Scientist: The target is an RNA polymerase ECF-type sigma factor from Bacteroidaceae.

Target sequence: METFDEKQLLKAISEGDEKAFKTFFLYYYPRIKGFINGLLQSQEEAEDLSQDIFLTLWNNRSSLHTINNLKPYLFRISKNAVYRHIERALLFRNYQQKETEKYSPPQESNETDDTIHLKELELLVTMVVEKMPPQRQKIYKMSRESGMNNEEIARELGINKRTVENHLSQALTDIRKILFITFILFF

Starting binder: MFEELLENVEDPFDLREIFPKLFKNVKSNEEFFEFLELYKEVKKELFGLSEEQEKKFESYMRFMKRVLQ

Computed backbone of the complex, before any changes:
């Protein structure tokens, strides 16, 4: 695989070389955006977050030459940006619903970044459930949080059992997708 | 088959190119858990797994089963 000399590239960027940064951006931006979109499942949010990451990299360019392994570094900052993004969105929703409730985000580990914590997996699953269409989200929660079977859900909502089954099947498909992505990326 | 798909998986950012190949054959919770077990065994054979990594896998599986089942 043909790659550029990462150390020379990072050194040039750290010295303000805009052409070096453009080379770096053209290669990594679509890769980082694709990774973020895989987790957030939103092209708009992935675009915004990717732009913020690269702006931050440029603004902090003087320290980039200290990076020993660029790809793991970019992976870590992208993951952390996704995690903070989801946390902020959940905190904002909680603030609008419960103005006085204090929220304390999970503490990130100072250990290696080659794994994902169960709390981070839980956050991603919460995001996927919150992004489901309203009726699917309700059906999923009735099944998982209230312990209702498909017949009980169908009766409660006044819909046929097949419709309940289809919503639950799609909900589980979406959840399996995010769990698979995170397992492959981090295990 | 998994070995062929995994031969270029040393770069985390390349997973977006193999992800559809690995996932498209998984259609149920049972198939999903079997796939993850197989992936773990392949990784164990190719790279070895520490006792800590084995325990982490079990912890992930318990979490995923709680969420999906």
């Amino acid at each position: 695989m043909e790659t550029f000399d990462e150390k020379q590239l990072l050194k040039a960027i750290s010295e303000g070389d805009e052409k070096a940064f453009k080379t770096f951006f053209l290669y990594y931006y679509p890769r980082i955006k694709g990774f973020i979109n895989g987790l957030l499942q939103s092209q708009e949010e992935a675009e915004d977050l990717s732009q913020d990451i690269f702006l931050t990299l440029w603004n902090n360019r003087s320290s980039l030459h200290t990076i020993n392994n660029l790809k793991p570094y970019l992976f870590r900052i992208s993951k952390n940006a996704v995690y903070r993004h989801i946390e902020r969105a959940l905190l904002f929703r909680n603030y609008q619903q419960k103005e006085t409730e204090k929220y304390s985000p999970p503490q990130e580990s100072n250990e290696t970044d080659d794994t994902i914590h169960l709390k981070e997996l839980e956050l991603l699953v919460t995001m996927v459930v919150e992004k489901m269409p309203p009726q699917r989200q309700k059906i999923y929660k009735m099944s998982r949080e209230s312990g209702m079977n498909n017949e009980e859900i169908a009766r409660e909502l006044g819909i046929n059992k097949r419709t309940v089954e289809n919503h639950l099947s799609q909900a589980l498909t979406d959840i399996r997708k995010i769990l698979f992505i995170t397992f492959i990326l981090f295990f | 088959m998994f070995e062929e798909l995994l031969e270029n998986v040393e770069d985390p950012f390349d997973l977006r190119e193999i992800f559809p190949k690995l996932f498209k054959n998984v259609k149920s919770n049972e198939e999903f858990f079997e796939f993850l077990e197989l992936y773990k065994e392949v990784k164990k054979e190719l790279f070895g797994l520490s006792e800590e990594q084995e325990k982490k896998f079990e912890s992930y599986m318990r979490f995923m089963k709680r969420v999906l089942q």

The structures and effects on binding are all a model's predictions, plausible but unmeasured.

Would the L68Y variant be expected to outcompete the starting design for the target?

Colleague: No, it is predicted to lose badly. In the binder's fourth helix, Leu68 nestles against the target's Ile175, Arg176 and Leu179, and its backbone hydrogen-bonds to Arg144. With tyrosine, the model finds no reliable placement for the binder. The ring may be too bulky.

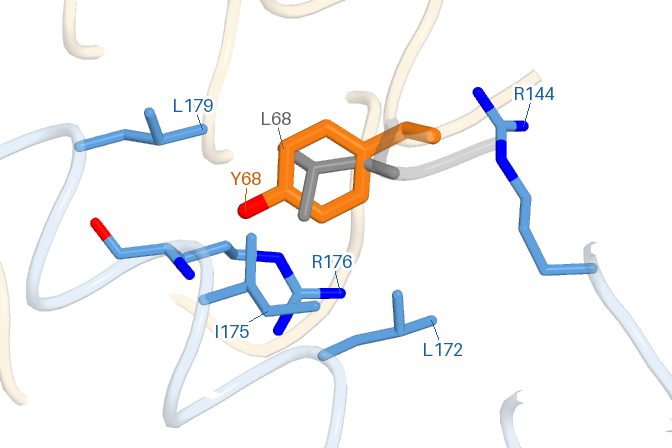
L68Y near target Arg144, Ile175, Arg176 and Leu179, with the old side chain gray, the new one orange and target residues blue. The close-ups each come from a single predicted structure, whose polar contacts are dashed; the discussion ignores those that don't recur across predictions.

Scientist: Verdict on R16K?

Colleague: Predicted to be highly beneficial, and it becomes the baseline. Arg16, in the binder's second helix, has no consistent partner. Lysine lies against the target's Phe35, Phe75 and Ile184 and hydrogen-bonds to the Ile184 backbone. Its slimmer chain probably fits between these hydrophobic groups while offering a polar tip.

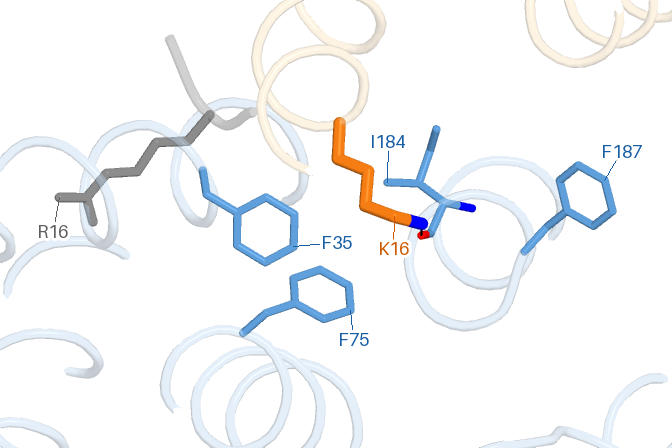
R16K near target Phe35, Phe75 and Ile184, with the old binder laid onto the new pose.

Scientist: Good or bad for predicted binding: Y39F?

Colleague: Neither, in the model, so Tyr39 stays. Both rings contact the target's Phe183, Ile184 and Phe187 from the binder's third helix, suggesting that the hydroxyl adds little.

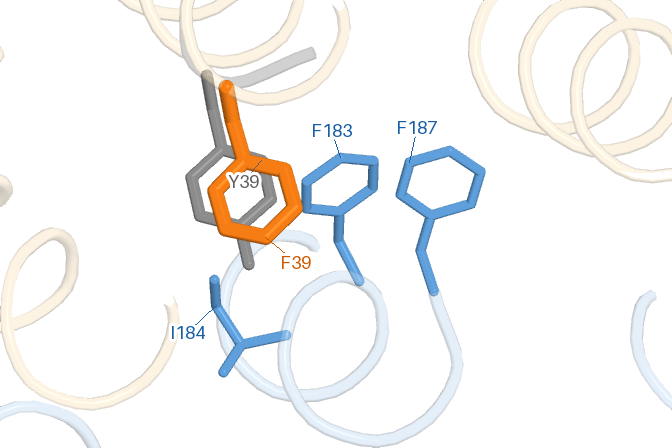
Y39F beside target Phe183, Ile184 and Phe187.

Scientist: Does the variant with P20A, Y60F and V67I lose predicted affinity?

Colleague: No, it gains predicted affinity and becomes the baseline. Ala20, in the second helix, keeps proline's contacts with the target's Gly38 and Leu39 and trades Phe180 for Phe35. In the fourth helix, Phe60 retains target Leu121 and Phe183 and trades Ile116 for Phe187. Position 67 loses contact with target Val125, and its backbone hydrogen bond moves from Tyr140 to Arg144. Alanine generally suits helices better than proline, but no single change can take the credit.

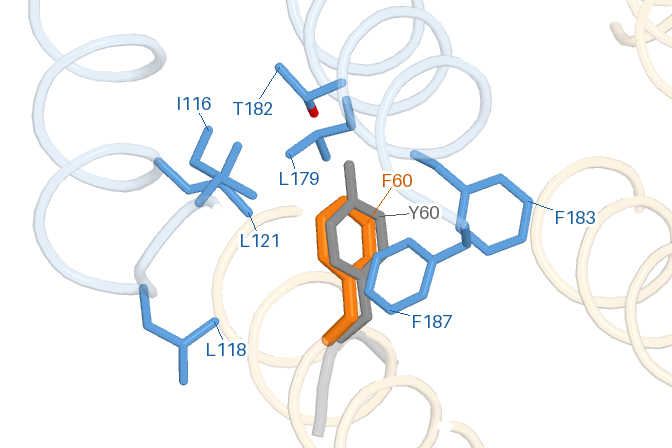
Y60F among target Ile116, Leu121, Phe183 and Phe187.

Scientist: Tell me if E17D, A20T and S59F together compromise modelled binding.

Colleague: Yes, predicted binding is compromised, and all three are dropped. The binder's Glu17 touches the target's Phe35 and forms a salt bridge with Arg31, while the shorter aspartate holds neither. Thr20 exchanges target Gly38, Leu39 and Phe35 for Phe180. Phe59 engages target Leu118 and Leu121, where serine only grazes Leu118, but the second helix's losses may outweigh that.

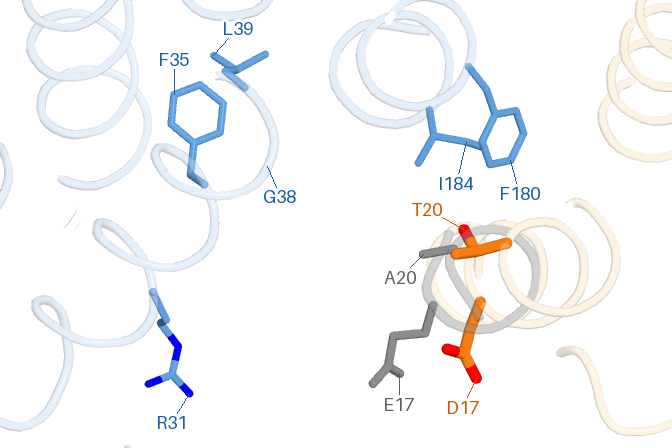
A20T and E17D near target Arg31, Phe35, Gly38, Leu39 and Phe180.

Scientist: Is the K16F variant predicted to bind less well than the baseline?

Colleague: No, comparable binding is predicted, and Lys16 stays. Phenylalanine gives up the hydrogen bond to target Ile184 and the Phe75 contact, but spreads across Phe35, Gly38, Leu39, Phe180 and Ile184. Broader hydrophobic contact seems to compensate.

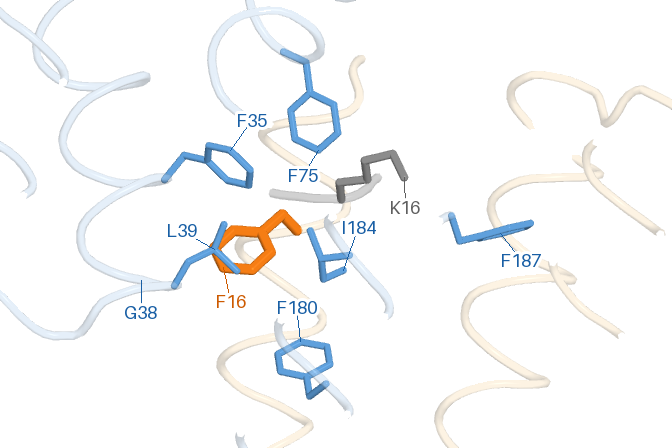
K16F among target Phe35, Gly38, Leu39, Phe75, Phe180 and Ile184.

Scientist: Would M64K be predicted to outcompete the baseline?

Colleague: No, it is expected to lose by a wide margin. Met64, in the binder's fourth helix, rests on the target's Leu179, which lysine hardly reaches. A charge is probably costly in this oily spot. Farther away, binder Asp11 loses target Lys71, and binder Phe13 loses target Ile32 and Phe35.

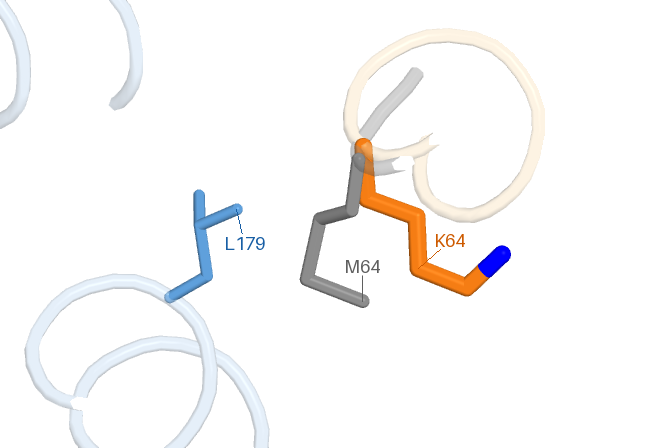
M64K beside target Leu179.

Scientist: Verdict on F13M, L36E and F57L together?

Colleague: Severely detrimental in the prediction, with no trustworthy bound arrangement. The binder's Phe13 normally meets target Ile32, Phe35 and Phe75, its Leu36 meets Phe180 and Phe183, and its Phe57 meets Phe183. Removing rings and putting a charge against a hydrophobic face could each hurt, but their shares can't be separated.

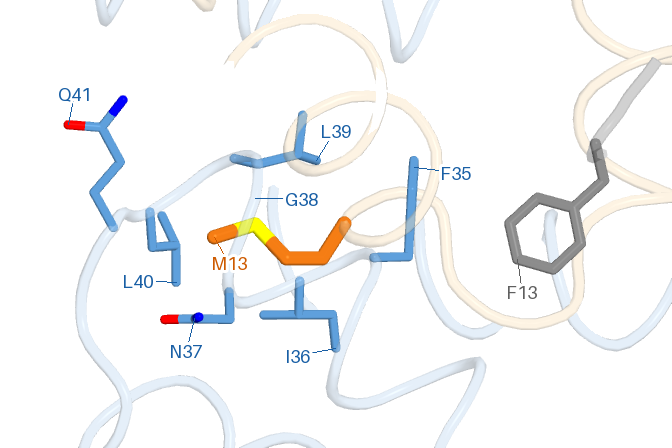
F13M near target Phe35, Gly38 and Leu39, with the variant laid onto the earlier design's pose.

Scientist: Good or bad for computed binding: F57V?

Colleague: Very bad, the model suggests. Valine in the binder's fourth helix keeps the contact with target Phe183 and adds Phe187, so local contacts don't explain it. The distant contacts lost with M64K disappear again. Perhaps the ring supports the binder's own helices.

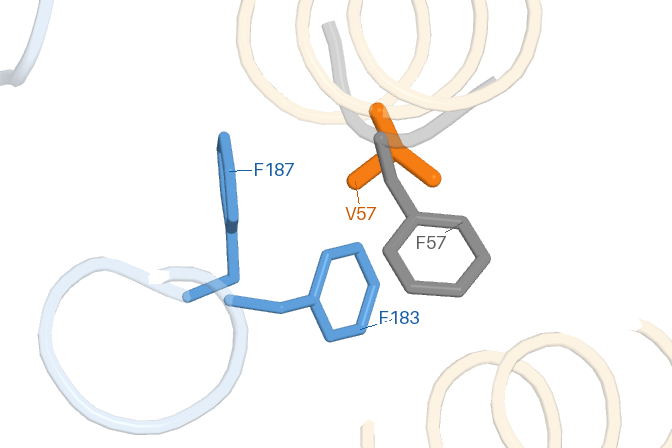
F57V beside target Phe183 and Phe187.

Scientist: Is the E17S variant expected to lose affinity?

Colleague: Yes, much of its predicted affinity is lost. The binder's glutamate reaches the target's Arg31 and Phe35, whereas serine keeps hold of neither. As with aspartate, the side chain may be too short.

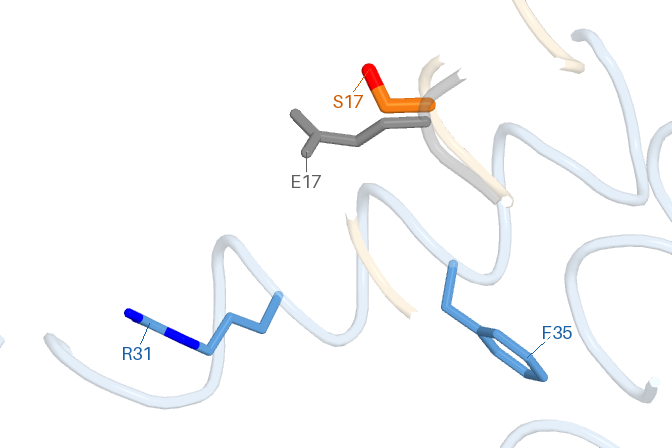
E17S near target Arg31 and Phe35.

Scientist: Tell me if F57I compromises predicted binding.

Colleague: Yes, heavily, by prediction. Like valine, isoleucine touches the target's Phe183 and Phe187, with the same distant losses. Hydrophobicity alone seems insufficient here. Both replacements branch close to the backbone, which suits helices less well, and neither has phenylalanine's flat ring.

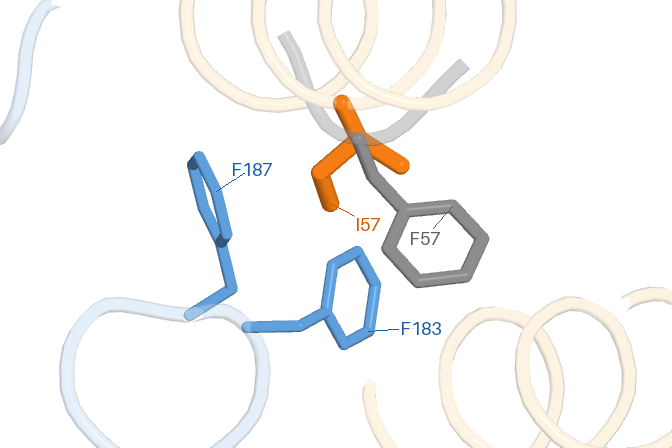
F57I beside target Phe183 and Phe187.

Scientist: Would the variant with D14E, F35L and Q69N be expected to bind less well?

Colleague: Yes, weaker binding is predicted. The binder's Asp14 forms salt bridges with target Arg31 and Lys71, its Phe35 contacts Phe180, and the backbone of its terminal Gln69 hydrogen-bonds to Arg144. Each replacement only skims those partners. The chemistry is similar, so length and shape probably matter, though no change is isolated.

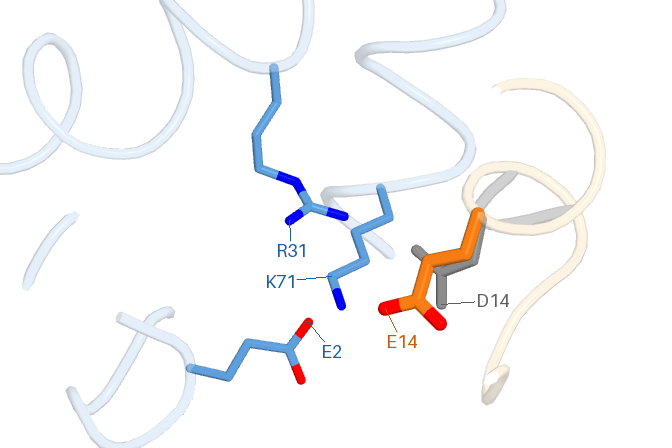
D14E near target Arg31 and Lys71.

Scientist: Would L68D be expected to outcompete the baseline?

Colleague: No, it is predicted to lose heavily. Aspartate gains a salt bridge to the target's Arg176, but gives up leucine's close fit against Ile175, Arg176 and Leu179, and the binder shifts. Taken with tyrosine, this suggests a site suited to a medium-sized nonpolar side chain.

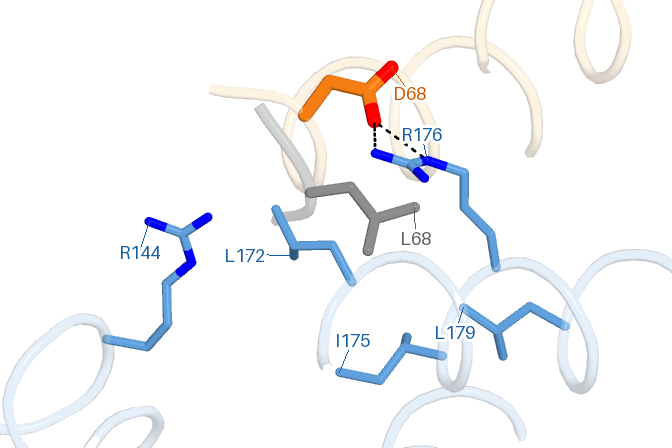
L68D near target Ile175, Arg176 and Leu179.

Scientist: Verdict on E17Q?

Colleague: Predicted to be beneficial, and it becomes the baseline. Glutamine keeps the contact with target Phe35 and loses the salt bridge to Arg31. Binder Asp11 gains target Pro72, and binder Phe13 gains Leu74. Since aspartate and serine both miss that Phe35 ring, reach seems to matter more than negative charge.

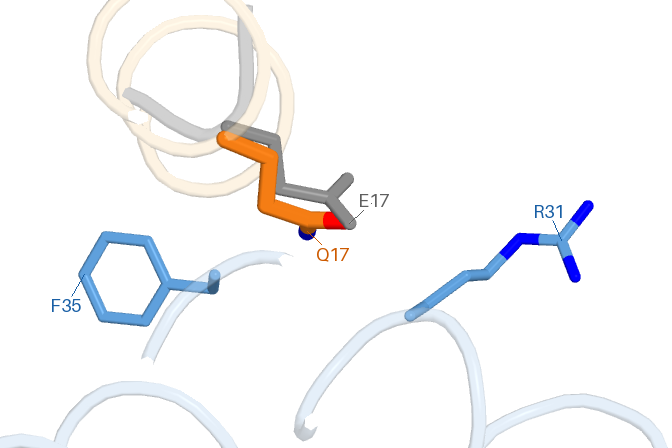
E17Q near target Arg31 and Phe35.

Scientist: Good or bad for predicted binding: I67V?

Colleague: Neither, as modelled, so Ile67 stays. It now only brushes the target's Val125, Tyr140, Arg144 and Ile175, while valine's backbone hydrogen-bonds to Tyr140. This reversal hints that the earlier gain owes more to P20A, Y60F or both.

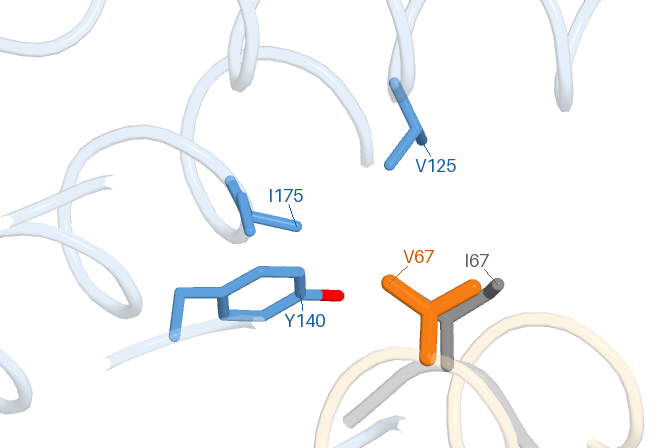
I67V near target Val125, Tyr140 and Ile175.

Scientist: Does the variant with F13I, Q17L and F19R lose computed affinity?

Colleague: Yes, the predicted loss is large. In the baseline, the binder's Phe13 contacts target Phe35, Leu74 and Phe75, its Gln17 contacts Phe35, and its Phe19 grazes Phe180. None of the replacements finds a lasting partner, and the binder moves. The second helix appears to lose its grip, though the blame can't be divided.

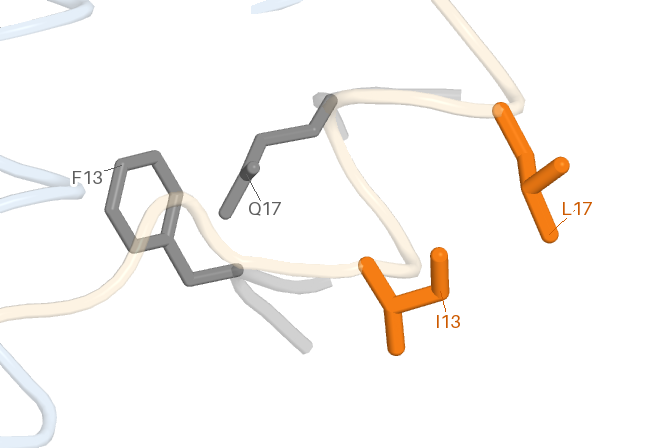
F13I and Q17L, with the old binder laid onto the new pose and no target residue close enough to draw.

Scientist: Tell me if F13W compromises modelled binding.

Colleague: No, predicted binding is intact but no better, so Phe13 stays. Tryptophan keeps the target's Phe35, Leu74 and Phe75 and adds Ile32 and Lys71, while binder Glu10 loses its salt bridge to Lys71. There seems to be room for a larger ring, without a net benefit.

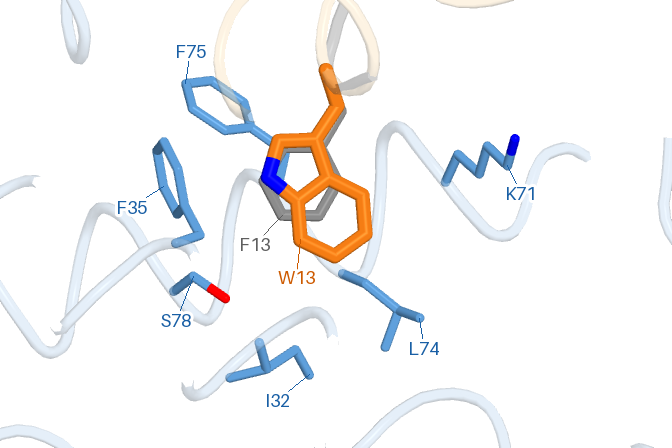
F13W among target Ile32, Phe35, Lys71, Leu74 and Phe75.

Scientist: Which design comes out best overall?

Colleague: The one carrying R16K, E17Q, P20A, Y60F and V67I. It is predicted to bind far better than the starting design, with a confidently modelled interface.

Final binder: MFEELLENVEDPFDLKQIFAKLFKNVKSNEEFFEFLELYKEVKKELFGLSEEQEKKFESFMRFMKRILQ

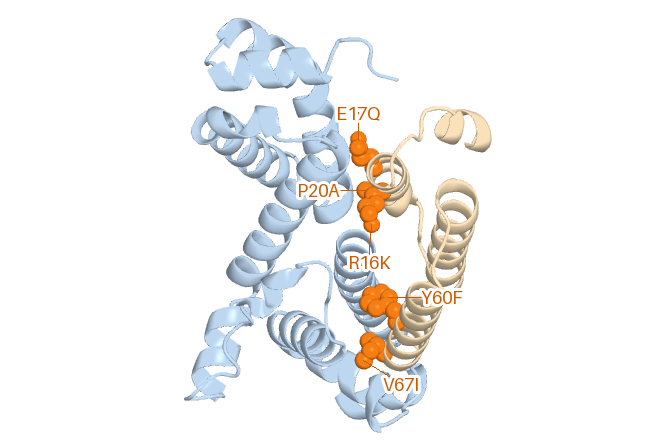
The whole final complex, with the target pale blue, the binder pale orange and side chains that differ from the start as orange spheres.

Scientist: What does this target want from a binder?

Colleague: The predictions favor broad hydrophobic coverage of the target's helical face from Ile175 to Phe183 and Ile184, continuing to Phe187. The binder supplies it with rings at 23, 32, 35, 39 and 57, leucines at 36 and 68, and Met64. Its Phe60 and Phe63 extend that coverage to target Leu121.

Around the target's Phe35 and Phe75, they favor a ring at binder position 13, lysine or phenylalanine over arginine at 16, and glutamine at 17. Alanine at 20 also belongs to the best design, though it is never tested alone. At the edges, the binder's Glu10 and Asp14 pair with target Lys71, and its Asn29 hydrogen-bonds to Arg176.

The predictions disfavor lysine at binder position 64, aspartate or tyrosine at 68, valine or isoleucine at 57, and short side chains at 17. On this target, an added salt bridge or extra contacts alone are not enough to expect tighter binding.